# Shaping a minibinder against an HxlR-family regulator

Our target was a bacterial DNA-binding transcriptional regulator of the HxlR family. The site was a mostly helical surface, with a few loop residues, that mixed charged and hydrophobic side chains.

The target sequence: MAERKENSTNSVNRKCIVESNDLSYAIDMVGGRWKLLILVNLEKKKLRFNEIRKAMSSITERMLTLQLRELEADGLISRTVYAEVPPRVEYELTEISTELIPIWKKLCAWGARHRKARA

The starting minibinder, 67 residues long: MSAEEEREEQLEMAFSVFRSYRRRNGGVNPEVYEKAREVFRIIRNSEDPEELEEVFDEFEEFLERAQ

Structure prediction before any mutation:
Amino acid sequence: MAERKENSTNSVNRKCIVESNDLSYAIDMVGGRWKLLILVNLEKKKLRFNEIRKAMSSITERMLTLQLRELEADGLISRTVYAEVPPRVEYELTEISTELIPIWKKLCAWGARHRKARA
Amino acid sequence: MSAEEEREEQLEMAFSVFRSYRRRNGGVNPEVYEKAREVFRIIRNSEDPEELEEVFDEFEEFLERAQ
């Protein structure tokens, strides 16, 4: 405890807390089994519900409905309803969520390396 | 879908809505905390599919009104 007691200890603790809060926030936004995978499937073009469902065969309709609703509420996807009969609904990444694209690509690359290293 | 897979889905859905509520409201008061504890207990222990279906819908509605 020879650091500037109030400086080093408190400053380091405050910085770690702020950085942990931002990482925790990001995890809350895209964490879990499904949300980031849903965003990945929307990288190239907007998709309809059943197109996302087909790309993600293990997700149920009920779970996909919930995840899409939360992603929309958090501003990570946009939902557009086209006035047709029946209405056509499409989902796409928002501008802010396109910033995740290089991030999840690096995460995918890391995951592939770690899986191979442990095989 | 097996009963265990259904329970896991219900738990995952309940966690998702609870995390979203906590984040959007900056925390959880004691009433919401107790409701969440009860909901998770029911999901973990119930063997009744109708109860599992109903408890999540009730939880979601409760959280919506508690905002």

Every structure and outcome here came from comparing computed models, and none was measured.

At the start, the binder's first helix made most of the contacts. Its E9 met target T60, its M13 lay against target R62, M63 and L66, and its R23 and R24 paired with target D74. From the third helix, F56, D57 and E60 reached target L66, R62 and R69, respectively. Each new design was made from the best so far, which we will call the incumbent. Edit positions always refer to the binder.

## 1. E to L at position 9

The leucine variant showed greatly reduced predicted binding. E9 had both rested against target T60 and hydrogen-bonded to it. Leucine still touched that threonine, but its side chain cannot form a hydrogen bond, so contact alone was apparently not enough. The starting design stayed.

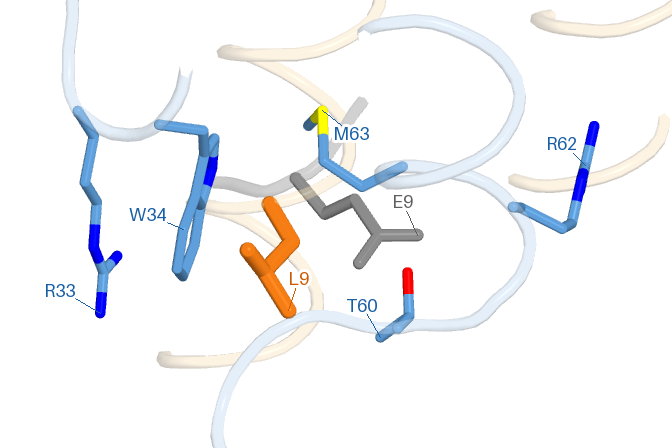
E to L at position 9, with the old side chain gray, the new one orange, and target R33, W34, T60, R62 and M63 blue. Each close-up shows one of several predicted models, with close polar atoms joined by dashes; the description keeps to bonds found in a majority of the models.

## 2. E to Y at position 60

This edit improved predicted target engagement. On the third helix, E60 had formed a salt bridge with target R69. Tyrosine hydrogen-bonded to that arginine instead, while lying against both it and target L66. Covering this surface with a ring probably outweighed the lost charge pair, and Y60 was carried forward.

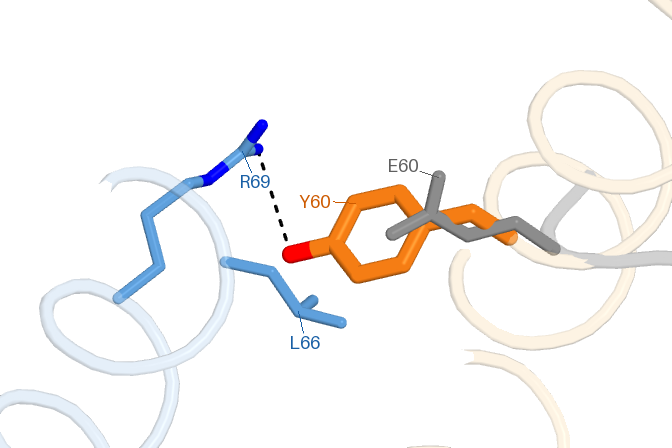
E to Y at position 60, with target L66 and R69.

## 3. E to D at position 9

Following this edit, the binder was predicted to bind far more weakly than the incumbent. Aspartate kept the charge and the hydrogen bond to target T60, but no longer nestled against it. Elsewhere, binder R23 lost contacts with target D28, and the backbone of binder E53 lost its hydrogen bond to target R62. Glutamate's extra length seemed to matter too, and E9 stayed.

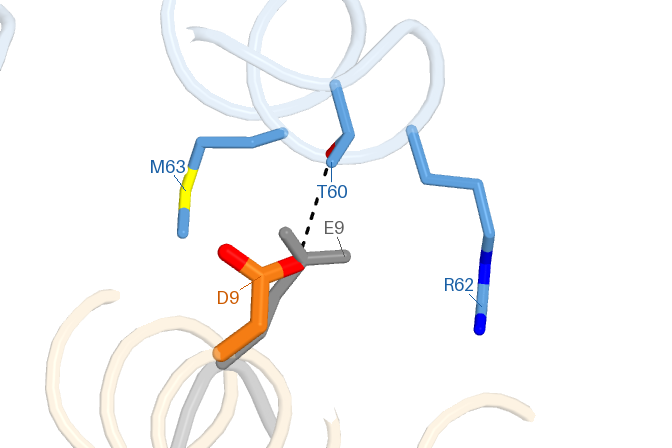
E to D at position 9, with target T60, R62 and M63.

## 4. V to H at position 17 and F to Y at position 56

This variant showed sharply reduced predicted binding and was dropped. V17 and F56 had converged on target L66 from the first and third helices. Both replacements brought polar groups to that hydrophobic contact, which may have spoiled it. The new complex could not be modelled reliably, however, and we cannot separate the edits.

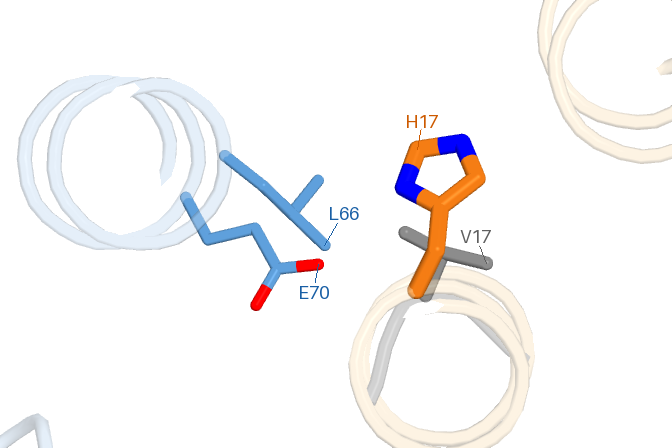
V to H at position 17, with target L66 and E70.

## 5. E to Y at position 9 and R to K at position 19

With these first-helix edits, predicted engagement fell far below the incumbent's, and neither was kept. E9 had held target T60, and R19 had leaned on target D28. The variant had no dependable placement. Losing E9 was a plausible cause, given the earlier designs, but lysine may have contributed.

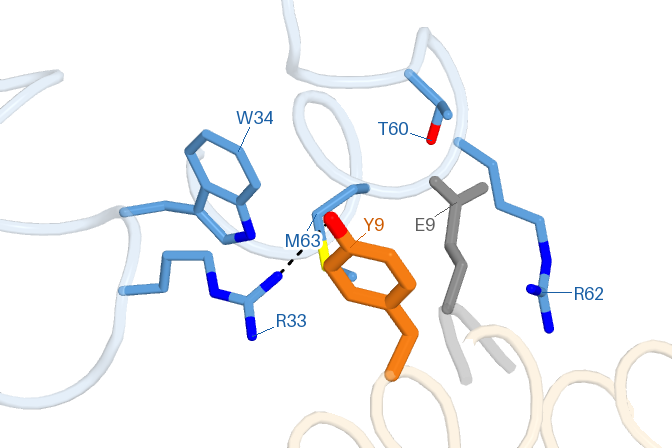
E to Y at position 9, with target R33, W34, T60, R62 and M63.

## 6. S to G at position 20

Following this edit, the binder was predicted to bind more strongly. S20, on the first helix, had hydrogen-bonded to target E70, which glycine only grazed. Binder S16 lost its bond to that glutamate too. In exchange, binder R24 gained a salt bridge to target E70 and settled against target A73. Removing a side chain may have made room for a better partner. G20 joined the incumbent.

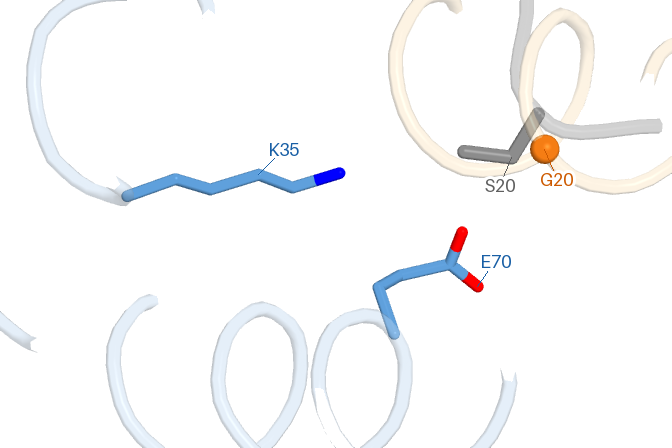
S to G at position 20, with target K35 and E70.

## 7. R to E at position 24 and D to W at position 57

This variant showed much weaker predicted binding and was set aside. R24 had paired with target E70 and D74, and D57 with target R62. The edits put an acid opposite acids and replaced an arginine's charged partner with a bulky ring. Either could have hurt, and the model was too uncertain to show new contacts.

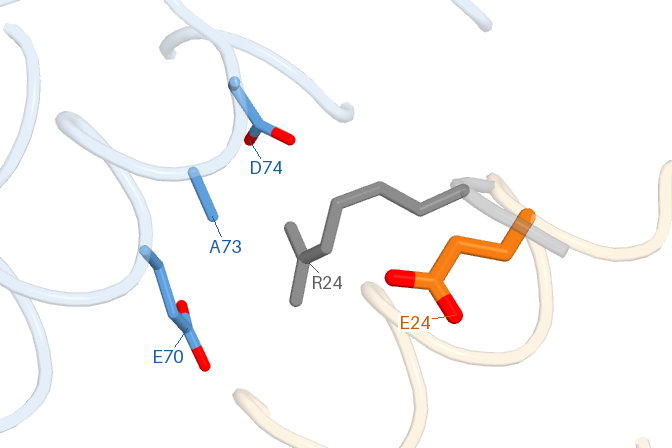
R to E at position 24, with target E70, A73 and D74.

## 8. M to W at position 13

The effect on predicted engagement was a large loss. M13 had fitted among target R62, M63 and L66, whereas the tryptophan variant found no convincing arrangement on the target. A large, rigid ring probably could not fit where flexible methionine had. M13 remained.

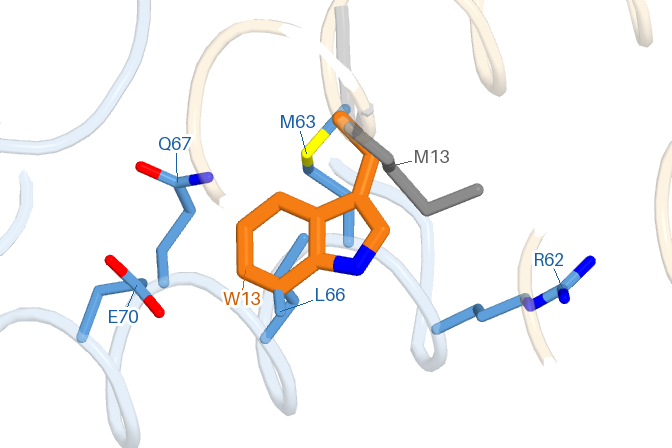
M to W at position 13, laid onto the earlier design's pose, with target R62, M63, L66, Q67 and E70.

## 9. E to D at position 64

Following this edit, the binder was expected to bind about as strongly as before. Neither side chain made lasting contact with the target from this third-helix position, so shortening it presumably disturbed little. The incumbent kept E64.

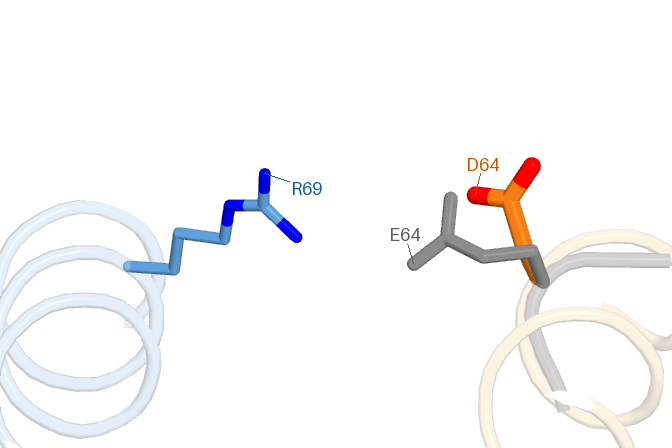
E to D at position 64, with target R69.

## 10. E to K at position 64

The lysine variant showed essentially unchanged predicted binding. Like glutamate, lysine found no steady partner on the target. Even reversing the charge mattered little, which suggested that this position lay outside the working interface. The edit was not kept.

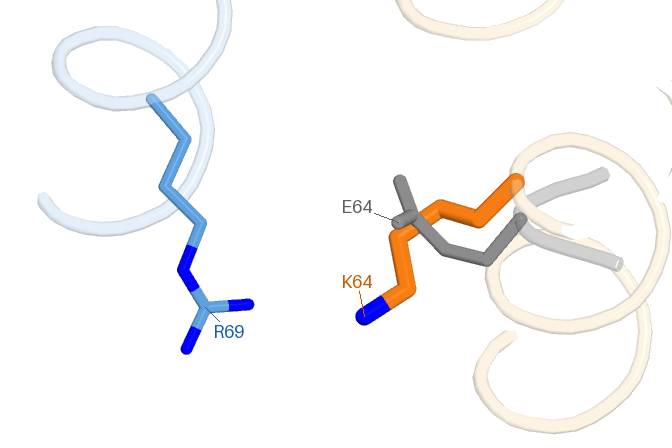
E to K at position 64, with target R69.

## 11. E to K at position 9

This edit greatly reduced predicted engagement. In the incumbent, E9 hydrogen-bonded to target T60 and lay against both it and target M63. The lysine variant could not be placed with confidence. Lysine's side chain cannot accept a hydrogen bond, and its charge may have been unwelcome near the target's arginines. E9 was retained.

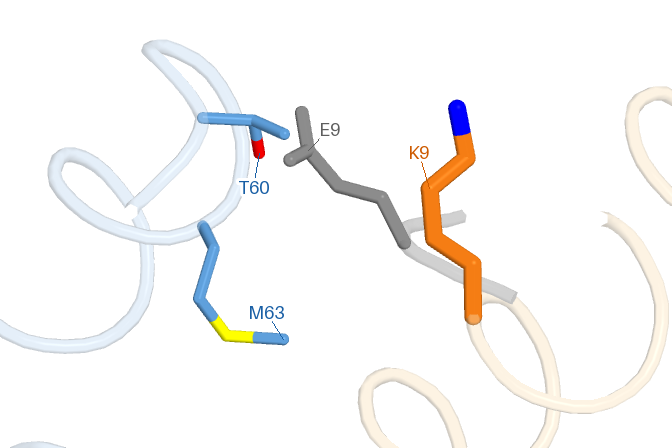
E to K at position 9, with target T60 and M63.

## 12. M to F at position 13

Following this edit, the binder was predicted to bind far more weakly. Phenylalanine still met target M63 and L66, but left target R62 for Q67 and E70. Binder E9 switched from target T60 to W34, and binder E12 lost its salt bridge to target R33. The ring seemed to shift the first helix, and the new contacts did not compensate. Methionine stayed.

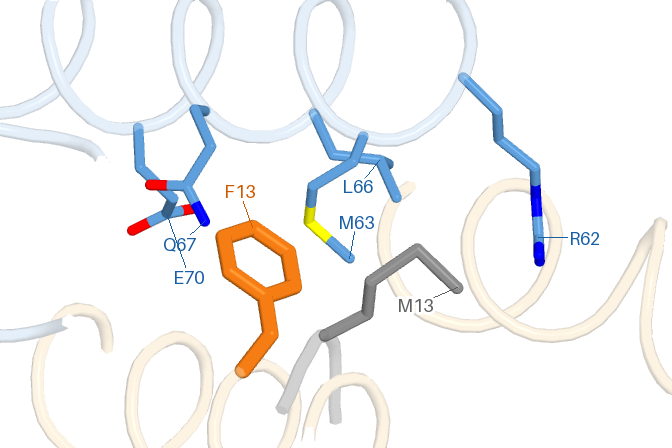
M to F at position 13, with target R62, M63, L66, Q67 and E70.

## 13. V to A at position 17 and E to H at position 53

This variant showed improved predicted binding. V17 had pressed against target L66, whereas alanine only brushed target L66 and E70. On the third helix, E53 had hardly reached target R62, but histidine lay against it. Binder Y60 also gained a hydrogen bond to target E70. Extra room, the histidine contact or both could have helped. The edits were carried forward together.

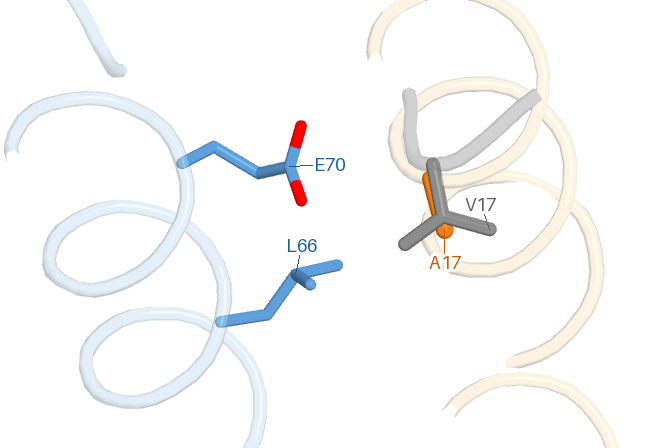
V to A at position 17, with target L66 and E70.

## 14. S to D at position 16 and D to M at position 57

Together, these edits reduced predicted engagement, and the incumbent stood. On the first helix, D16 preserved serine's hydrogen bond to target Q67. M57 lost the salt bridge to target R62, which traded contacts with binder Q10 and H53 for others with binder E6, E9 and H53. That rearrangement may have been costly, although the new charge at position 16 could also have been responsible.

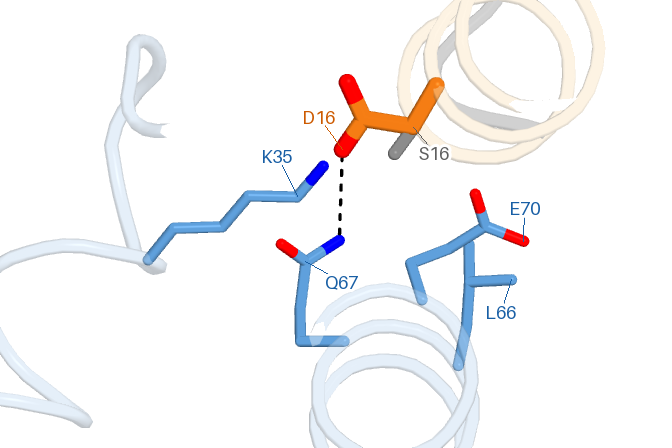
S to D at position 16, with target K35, L66, Q67 and E70.

## 15. G to I at position 20

Following this edit, the binder was expected to bind much more weakly. Glycine had sat just within reach of target E70, and with isoleucine no trustworthy complex emerged. Since glycine had also beaten serine, the likeliest reading was that space was tight here. G20 stayed.

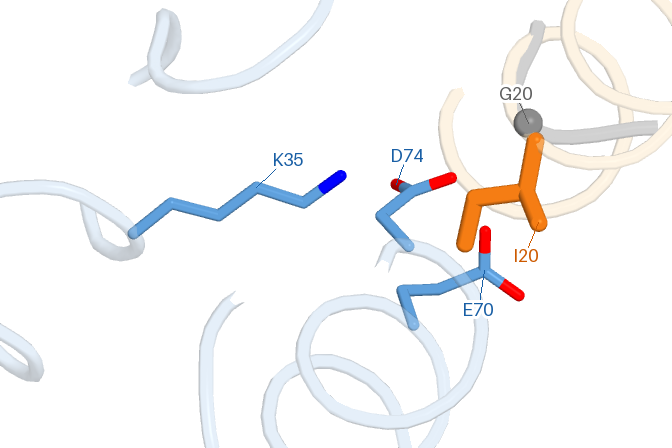
G to I at position 20, laid onto the earlier design's pose, with target K35, E70 and D74.

## 16. R to I at position 24

The isoleucine variant showed greatly reduced predicted binding and was discarded. R24 had bridged target E70 and D74 while touching target A73, and isoleucine maintained none of this. Binder R23 also lost its contact with target Y25 and its salt bridge to target D28. This acidic patch appeared to need a long, positive side chain, consistent with design 7.

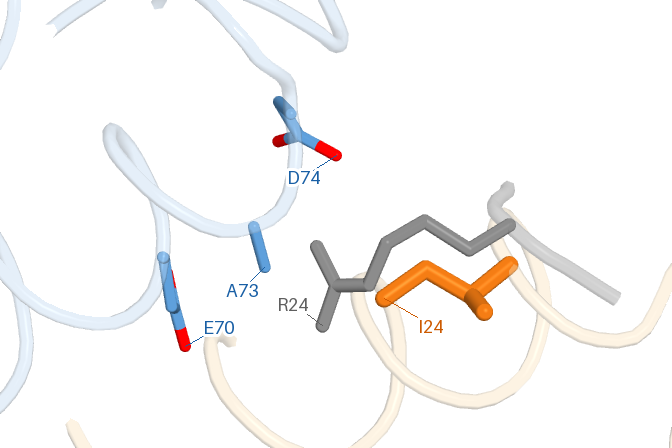
R to I at position 24, with target E70, A73 and D74.

## 17. H to Q at position 53

Predicted engagement after this edit was comparable to the incumbent's. Glutamine rested against target R62 as histidine had, and its backbone hydrogen-bonded to that arginine. The ring itself therefore seemed dispensable, but the incumbent kept H53.

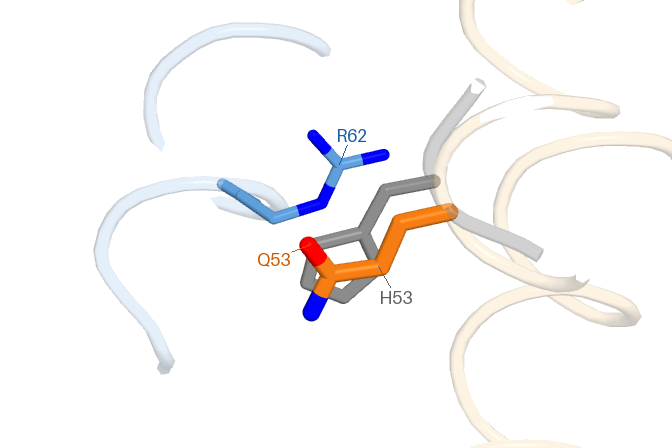
H to Q at position 53, with target R62.

## What this target wanted from a binder

The best was design 13, predicted to bind far better than the start. It carried V to A at position 17, S to G at position 20, E to H at position 53 and E to Y at position 60.

Its sequence: MSAEEEREEQLEMAFSAFRGYRRRNGGVNPEVYEKAREVFRIIRNSEDPEELHEVFDEFYEFLERAQ

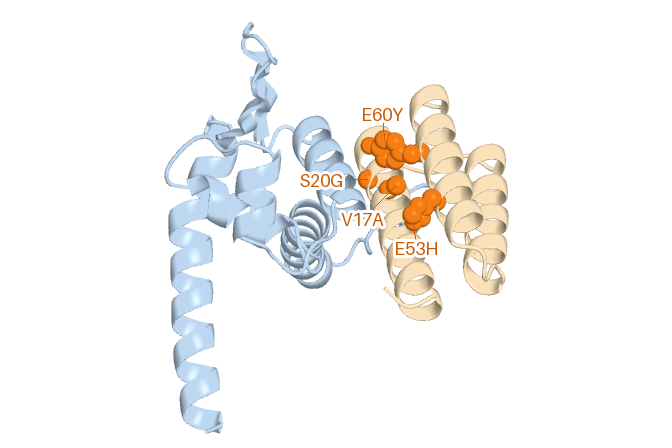
The final complex, with the target pale blue, the binder pale orange, and side chains that differ from the start as orange spheres.

On the binder's first helix, the predictions favored glutamate at position 9 for target T60, flexible methionine at 13 for target R62, M63 and L66, glycine at 20, and arginine at 24 for target E70 and D74. Alanine at 17 was favored only as part of a paired edit. Binder E12, against target R33, W34 and M63, and binder R23, against target Y25, D28, M29 and D74, also carried the modelled interface, though neither was edited.

On the third helix, the predictions favored tyrosine at position 60, joining binder F56 on target L66. Histidine and glutamine at 53 served about equally against target R62, which also paired with binder D57. Position 64 tolerated either charge.

The predictions argued against replacing E9, putting aromatic rings at 13, adding bulk at 20 or removing the positive charge at 24. Less certainly, because the edits came in pairs, they also discouraged polar rings beside target L66 and giving up the acid at binder position 57.